Substitutions in an antibody Fv directed at a DUF2849 domain-containing protein

An arginine on a helix of the target, a DUF2849 domain-containing protein from Nannocystaceae, stood out in the binding site because both chains of the antibody Fv converged on it. All structures described here were computed, and each effect on binding was a judgement drawn from a predicted interface, with nothing measured.

Target sequence: MSLWMITGSSTDDGAPIYLQADGCWSRRVVDGEVLDDHERRDERLALARSGERQVCDPYPIEVLRGAGGEPRPRSLKQRIRAQGPTVPLVADRPRPGSRLEGPAARSA

Starting Fv: VH: EVQLVQSGAEVKKPGESLKISCKGSGYTFTSSMIGWVRQMPGKGLEWMGFIFPSSGFTNYAPSFQGQVTISADKSISTAYLQWSSLKASDTAMYYCARKNKEAIDQSLASWGQGTLVTVSS VL: DIQMTQSPSSLSASVGDRVTITCRASQSVNNYLAWYQQKPGKAPKLLIYAASSLQSGVPSRFSGSGSGTDFTLTISSLQPEDFATYYCQQAYYAPGTFGQGTKVEIK

Predicted starting complex, target first:
């Protein structure tokens, strides 16, 4: 069964953001709402495209569940996008508060 | 075959209420958004709003917010468009339409035949 | 709201002519642009979605192109059944927004 999540770019700084179940956005893909029904996916997308302008160009991406149940983007492009410039390419962990402590992000 | 069958033409006076219907068949009614589109005589198409019948989530174009109510009864596969107090300017053809399932957008693939509403002063 | 402007408002053409209709959005709608055909007394019919995707059952003489703000519907060789009014719709933002229409008449 295909699983989905709504993503887009923050209107503030262009960073990747992910729609949460409560209608708020998170910079962490692990916080995004996992959608297992294409009608729910379409509804969440319509909400993202109809309301507040917190997001630019919202669109659905396919996700998988990891061994620990965490959502992960199916495509490599979306996995790299979710990691951001301040986290390692092969690790998907939350950023500490507002401080940057991690190594330089890898692209590609 | 997907079909949307709308209720028949209405002739009303200003101030009267009205509820027109759009019954879906040939598909799972709760599987798709239903949109409502107005066409005033001799004019173009105007998006009014939509409903996702499964959840009841609705959205209205700004000029229709507070002017109409969009609803659905999923037990009888029917969407509704409703006015509490009609005006002469509500005279128009009203279409319901089902979201294009091949797209991740608001395009409308299956259309009802339309309901002509005439409000005469 | 997103303003959708169609050009021309009307045109006259002969069977066999190439017809081009344009649609401009007041801001980018990516590629989420649909085209509809409407004949008198009938509901609109979806022709093109996502700027260039042909709806099932629509003749291949219809094509769409464009992205962002500028879009084009082309009928490569006009047929008698193609005399109608054509509407574009931005289908990205809720609420969707239609252009004012382009009437295609026989010359």
């Amino acid at each position: 069964m295909s699983l989905w999540m709504i993503t887009g770019s923050s209107t503030d700084d262009g960073a990747p953001i992910y729609l949460q179940a409560d209608g708020c956005w998170s910079r962490r893909v692990v916080d995004g709402e996992v959608l297992d029904d294409h009608e729910r996916r379409d509804e969440r997308l319509a909400l993202a495209r109809s309301g507040e302008r917190q997001v630019c160009d919202p669109y659905p991406i396919e996700v998988l569940r990891g061994a620990g149940g965490e959502p992960r983007p199916r495509s490599l492009k979306q996995r790299i996008r979710a990691q951001g410039p301040t986290v390692p390419l092969v690790a998907d962990r939350p950023r500490p508060g507002s401080r940057l402590e991690g190594p330089a992000a890898r692209s590609a | 075959e997907v079909q949307l069958v709308q209720s028949g033409a209405e002739v009303k006076k200003p101030g009267e209420s009205l509820k027109i219907s759009c019954k879906g068949s040939g598909y799972t009614f709760t599987s798709s958004m239903i949109g409502w589109v107005r066409q005033m005589p001799g004019k173009g198409l105007e998006w009014m709003g939509f409903i996702f019948p499964s959840s009841g989530f609705t959205n209205y174009a700004p000029s229709f917010q507070g002017q109409v109510t969009i609803s659905a009864d999923k037990s009888i596969s029917t969407a509704y468009l409703q006015w509490s107090s009609l005006k002469a300017s509500d005279t128009a053809m009203y279409y319901c339409a089902r979201k294009n399932k091949e797209a991740i957008d608001q395009s409308l693939a299956s259309w009802g035949q339309g309901t002509l509403v005439t409000v005469s002063s | 709201d997103i303003q959708m402007t169609q050009s021309p408002s009307s045109l006259s053409a002969s069977v066999g002519d190439r017809v081009t209709i344009t649609c401009r959005a007041s801001q980018s709608v990516n590629n989420y642009l649909a085209w509809y055909q409407q004949k008198p007394g009938k509901a609109p019919k979806l022709l093109i979605y996502a700027a260039s995707s042909l709806q099932s059952g629509v003749p291949s003489r219809f094509s769409g192109s464009g992205s962002g703000t500028d879009f084009t519907l082309t009928i490569s060789s006009l047929q008698p059944e193609d005399f109608a009014t054509y509407y574009c719709q931005q289908a990205y933002y809720a609420p969707g927004t239609f252009g004012q229409g382009t009437k295609v008449e026989i010359k």

Residues are numbered sequentially along each chain, not by an antibody scheme, and those without a heavy-chain or light-chain label belong to the target. The arginine, R49, took hydrogen bonds from light-chain Y32 and the backbones of heavy-chain I104 and light-chain A94, while light-chain Y92 lay against it. Earlier along the helix, heavy-chain F52 covered D42, E43 and A46, and heavy-chain K99 formed a salt bridge with D42. Light-chain N30 and Y92 hydrogen-bonded to D57 in a nearby loop. This design served as the first lead.

(1) The combination heavy-chain F52→I + heavy-chain F57→Y + light-chain Y93→D seemed to hurt predicted binding badly. The two CDR-H2 phenylalanines had covered the helix from D42 to L47, whereas light-chain Y93 had only grazed R49. The variant could not be placed on the target with confidence, so its contacts were unknown. Losing the ring at heavy-chain 52 was a plausible cause, but no substitution could be blamed individually, and the starting design was kept.

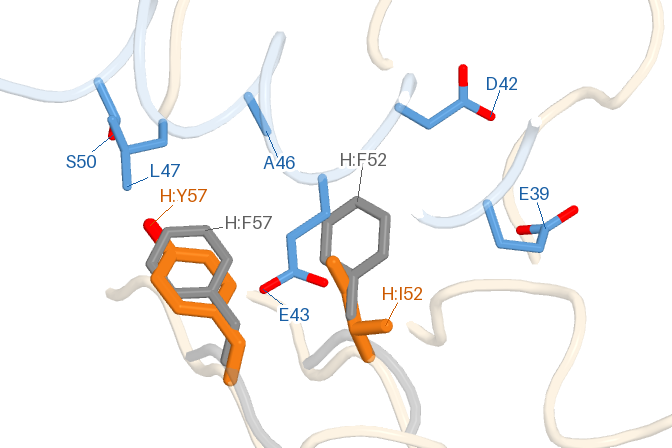
Heavy-chain F52→I and F57→Y, laid onto the earlier pose near E39, D42, E43, A46 and L47, with old side chains gray, new ones orange and target residues blue. In every panel, a dashed line is a polar contact in that particular model; the description keeps to bonds found in a majority of the models.

(2) With light-chain Y93→S adopted alone, the target was predicted to be held more tightly. Although much smaller, the CDR-L3 serine packed against R49, which the tyrosine had scarcely reached. Elsewhere, heavy-chain S54 gained a backbone hydrogen bond to E39, and light-chain A94 lost its contact with S50. Removing a bulky ring may have let the Fv settle differently along the helix. This variant became the current lead.

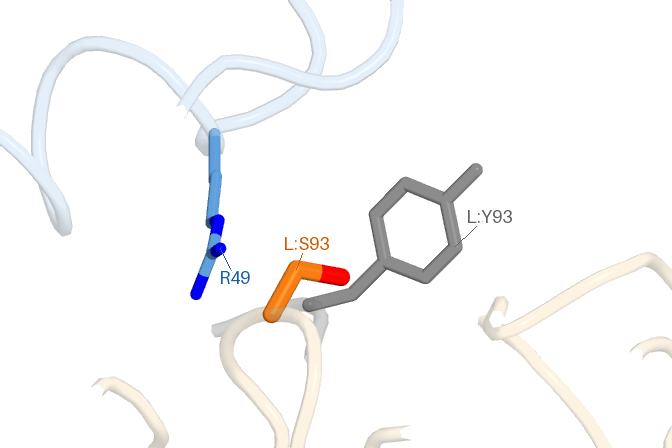
Light-chain Y93→S beside R49, with the old binder laid onto the new pose.

(3) Computed against the current lead, heavy-chain I104→F was positive for binding. The CDR-H3 isoleucine had packed only on P60. Phenylalanine kept that contact and the backbone hydrogen bond to R49, and also reached W4 and R41. A flat ring suits tryptophan, proline and the long arginine side chain, so the gain probably came from filling this patch between helix and strands more completely. The substitution was carried forward.

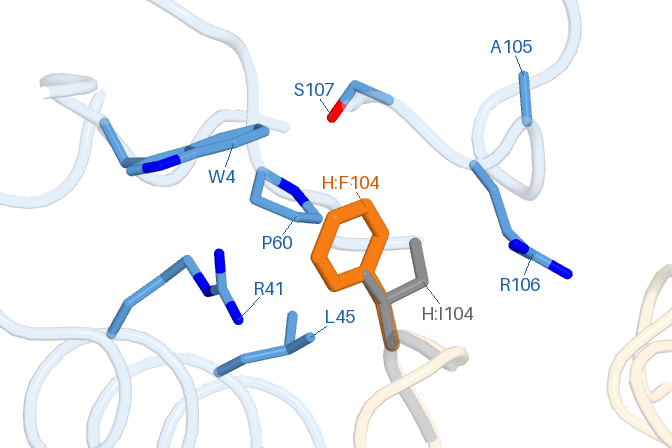
Heavy-chain I104→F among W4, R41, L45 and P60.

(4) Heavy-chain T30→K gave approximate parity in predicted affinity. Both side chains at this CDR-H1 position only brushed E39, and the lysine formed no salt bridge despite its opposite charge. Additional hydrogen bonds appeared from heavy-chain S54 to E39 and from the light-chain Y92 backbone to R49, without evident benefit. The current lead was unchanged.

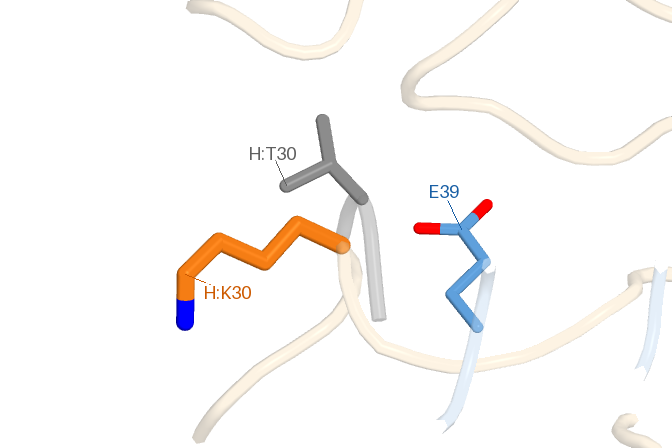
Heavy-chain T30→K near E39.

(5) Heavy-chain S55→R left the modelled interaction essentially undisturbed. The CDR-H2 serine had hydrogen-bonded to E43. Arginine gave up that bond for a salt bridge with D37 and packing against R40, which also brought like charges together. The gains and costs may have cancelled, and the serine was retained.

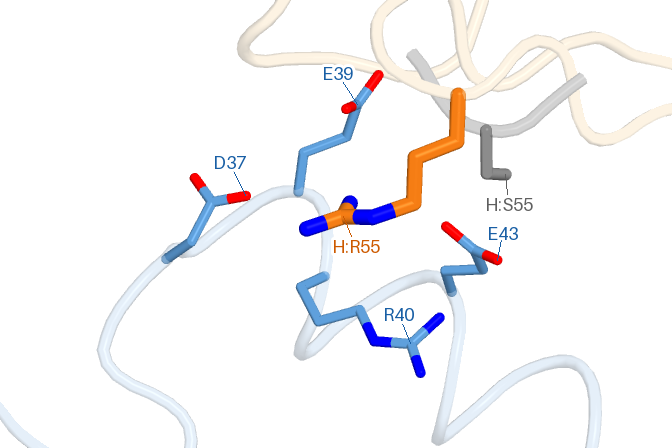
Heavy-chain S55→R with D37, E39, R40 and E43.

(6) Bearing heavy-chain T30→K + F57→L + Q106→L, the Fv was predicted to bind more strongly. Heavy-chain F57 had by then been touching only E43, and leucine packed on both E43 and L47, a natural aliphatic partner. The lysine again merely brushed E39, and the extra bond from heavy-chain S54 to E39 returned. In CDR-H3, the glutamine's marginal contact with A46 gave way to a leucine with no consistent partner. The trial could not apportion credit, although the lysine alone had already proved neutral. All three substitutions entered the current lead.

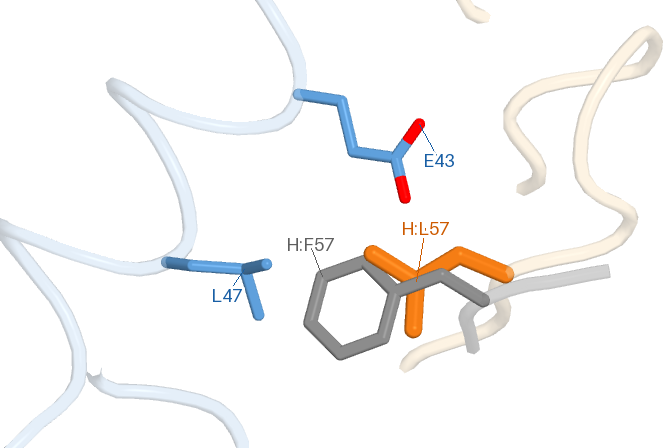
Heavy-chain F57→L against E43 and L47.

(7) The heavy-chain S107→T change seemed to do little or nothing to predicted binding. Neither residue at this CDR-H3 position held a lasting contact with the target, so the added methyl group presumably had nothing to act on. It was not adopted.

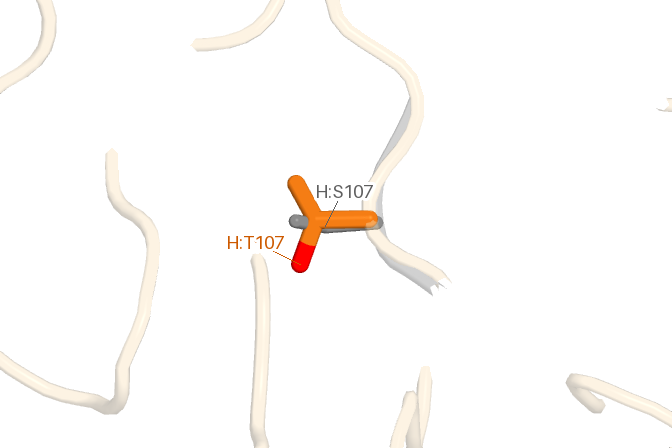
Heavy-chain S107→T, with no target residue near enough to be drawn.

(8) With the reversion heavy-chain L57→F, the target was expected to be held about equally tightly. Phenylalanine now packed on E43 and L47 just as leucine did, so either hydrophobic side chain served, and leucine stayed. The gain in trial 6 was therefore unlikely to have depended on this position. That pointed indirectly to heavy-chain Q106→L, perhaps acting with the lysine, but it was never tested alone and its contacts offered no explanation.

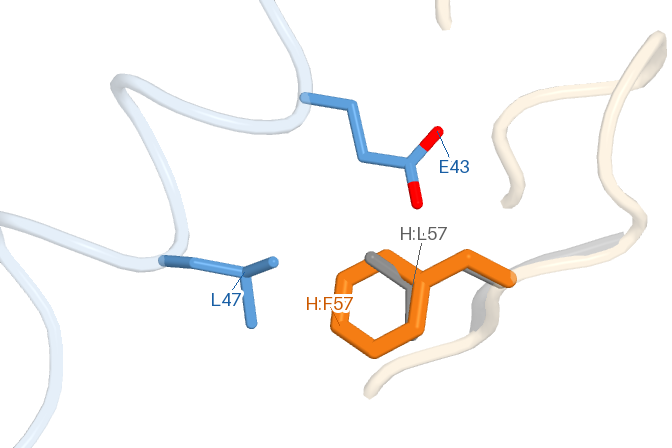
Heavy-chain L57→F against E43 and L47.

(9) Set against the current lead, heavy-chain S32→N + K99→H + F104→W was strongly negative for computed binding, and no reliable pose emerged. Heavy-chain S32 had lain at the fringe near E39, but heavy-chain K99 had supplied the salt bridge to D42 and heavy-chain F104 had occupied the W4 patch. Histidine is shorter than lysine and mostly uncharged, and tryptophan may have been too large for the patch. These possibilities could not be separated, and the set was discarded.

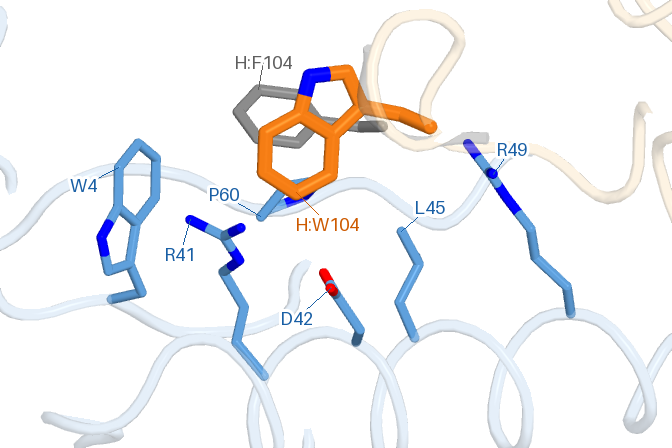
Heavy-chain F104→W with W4, R41, D42, L45, R49 and P60.

(10) Heavy-chain F104→P brought a loss of predicted affinity. Proline preserved the backbone hydrogen bond to R49 and the contact with P60, but did not reach W4 or R41. One hydrogen bond from heavy-chain S54 to E39 also disappeared. Proline thus made the same contacts as the original isoleucine, supporting the inference that phenylalanine's advantage lay in its reach. The current lead kept phenylalanine.

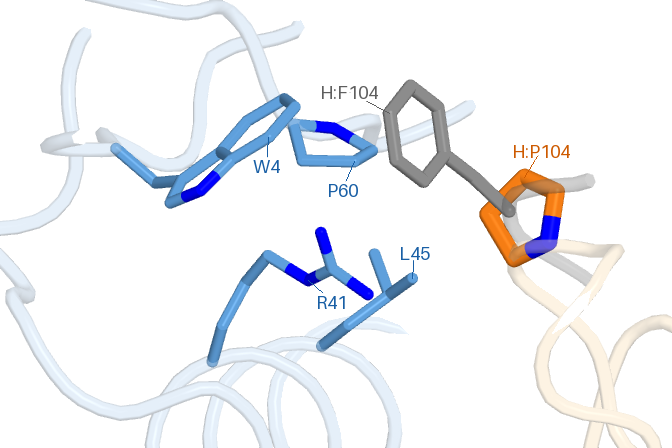
Heavy-chain F104→P with W4, R41, L45 and P60.

(11) After heavy-chain S31→A, the computed interaction was much as before. This CDR-H1 serine had packed on E39 in the starting design but only skimmed it in the current lead, as did alanine. Its hydroxyl appeared dispensable, though removing it gained nothing, and the substitution was set aside.

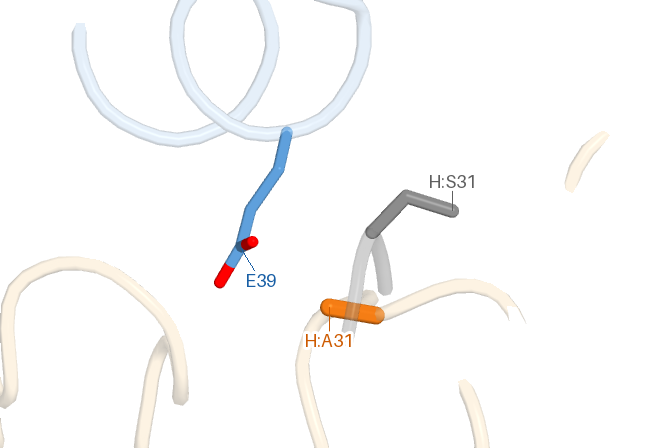
Heavy-chain S31→A near E39.

(12) Bearing light-chain Y92→E, the Fv was predicted to bind with roughly unchanged strength. The CDR-L3 tyrosine, no longer hydrogen-bonded to D57 in the current lead, had packed on R49. Glutamate lost that packing, formed no salt bridge with the arginine and placed its charge near the similarly charged D57. Heavy-chain F52 also lost a contact it had acquired with E39. The contacts did not explain why these changes were tolerated. Tyrosine was retained.

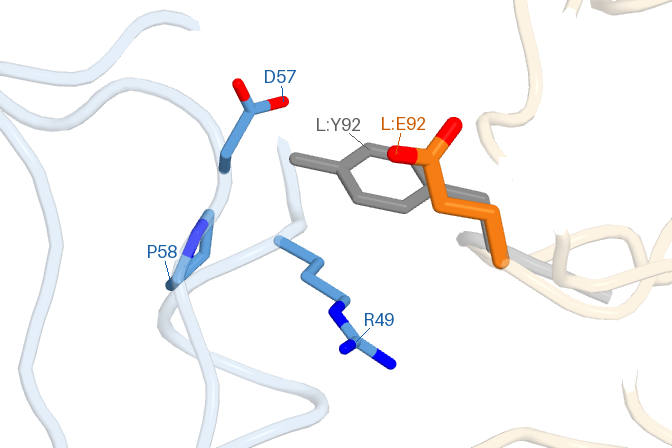
Light-chain Y92→E with R49, D57 and P58.

(13) The heavy-chain F52→N change seemed to do severe harm to predicted binding. Phenylalanine had spanned E39, D42, E43 and A46, whereas asparagine offered only a hydrogen bond to E43. The pose shifted, bringing heavy-chain M33 onto D42 and heavy-chain F50 onto A46, and heavy-chain S54 lost its backbone bond to E39. Acidic as this helix face was, it apparently needed a broad nonpolar surface over the alanine and the neighbouring side-chain carbons. The variant was rejected.

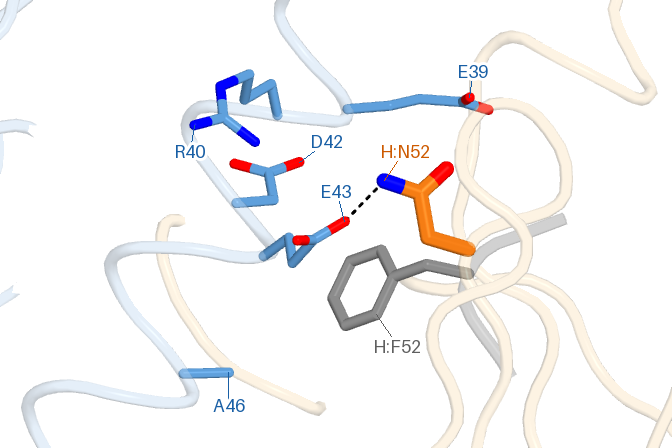
Heavy-chain F52→N with E39, R40, D42, E43 and A46.

(14) With heavy-chain D105→P, the target was expected to be held far more weakly, and the complex could not be modelled with confidence. The aspartate had made only glancing contact with R49, so direct contacts did not account for the size of the loss. Proline restricts the backbone and may have distorted CDR-H3 immediately beside heavy-chain F104, although loss of the negative charge near R49 could also have mattered. The current lead stood.

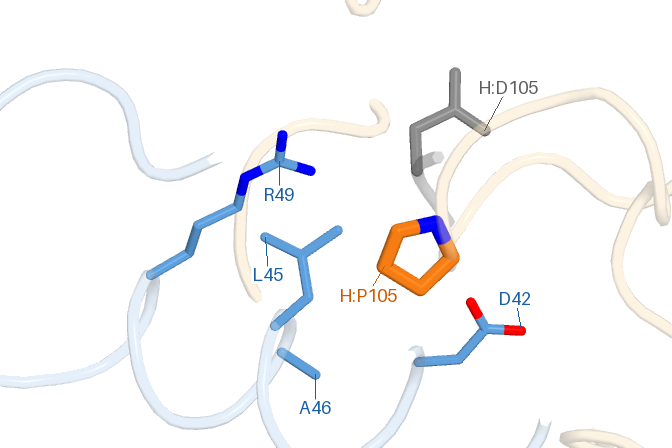
Heavy-chain D105→P, laid onto the earlier pose near D42, L45, A46 and R49.

(15) Compared with the current lead, heavy-chain S31→H + F52→Y + S54→K was negative for computed binding. Histidine, like serine, hardly met E39. Tyrosine kept the packing on E39, D42 and E43 and hydrogen-bonded to the D42 backbone, but lost A46. Lysine kept the backbone bond to E39 and exchanged the serine's other bond to that residue for a salt bridge with D37. The new polar contacts may not have repaid those lost, but no single substitution was isolated, and none was adopted.

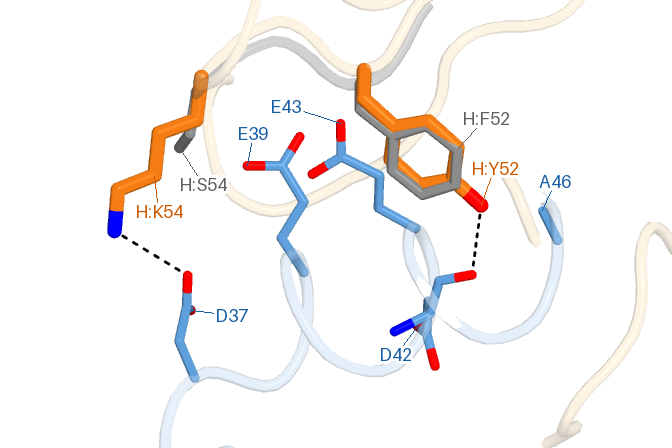
Heavy-chain F52→Y and S54→K with D37, E39, D42, E43 and A46.

The best design overall was that of trial 6, which carried heavy-chain T30→K + F57→L + I104→F + Q106→L and light-chain Y93→S. Its interface was modelled with confidence, and its predicted binding was far better than that of the starting Fv.

Final Fv: VH: EVQLVQSGAEVKKPGESLKISCKGSGYTFKSSMIGWVRQMPGKGLEWMGFIFPSSGLTNYAPSFQGQVTISADKSISTAYLQWSSLKASDTAMYYCARKNKEAFDLSLASWGQGTLVTVSS VL: DIQMTQSPSSLSASVGDRVTITCRASQSVNNYLAWYQQKPGKAPKLLIYAASSLQSGVPSRFSGSGSGTDFTLTISSLQPEDFATYYCQQAYSAPGTFGQGTKVEIK

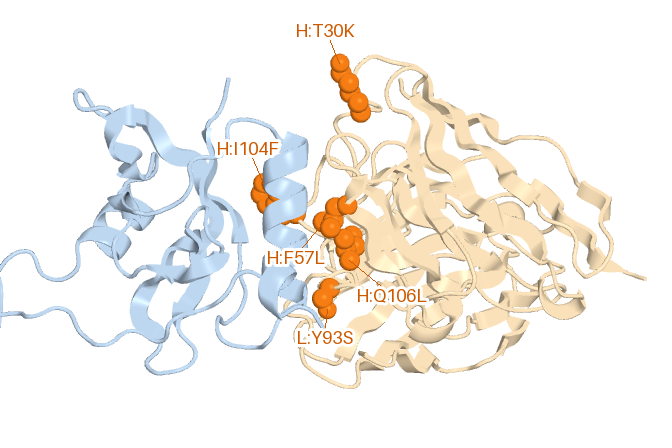
The final complex, with the target pale blue, the binder pale orange and side chains differing from the start shown as orange spheres.

The predictions favoured a phenylalanine at heavy-chain 52 lying across the acidic helix, and another at heavy-chain 104 reaching W4, R41 and P60 while its backbone bonded to R49. Around R49 they preferred serine to tyrosine at light-chain 93, and either leucine or phenylalanine served at heavy-chain 57 against L47. The final interface also drew on heavy-chain K99 for D42, heavy-chain S54 and S55 for E39 and E43, light-chain Y32 for R49 and light-chain N30 for D57, although of these only heavy-chain S55 was varied alone. The substitutions tried singly at heavy-chain 30, 31, 55 and 107 and light-chain 92 made little difference, and neither design with a salt bridge to D37 improved on the lead. The predictions argued most clearly against a small polar residue at heavy-chain 52 and against proline at heavy-chain 104 or 105.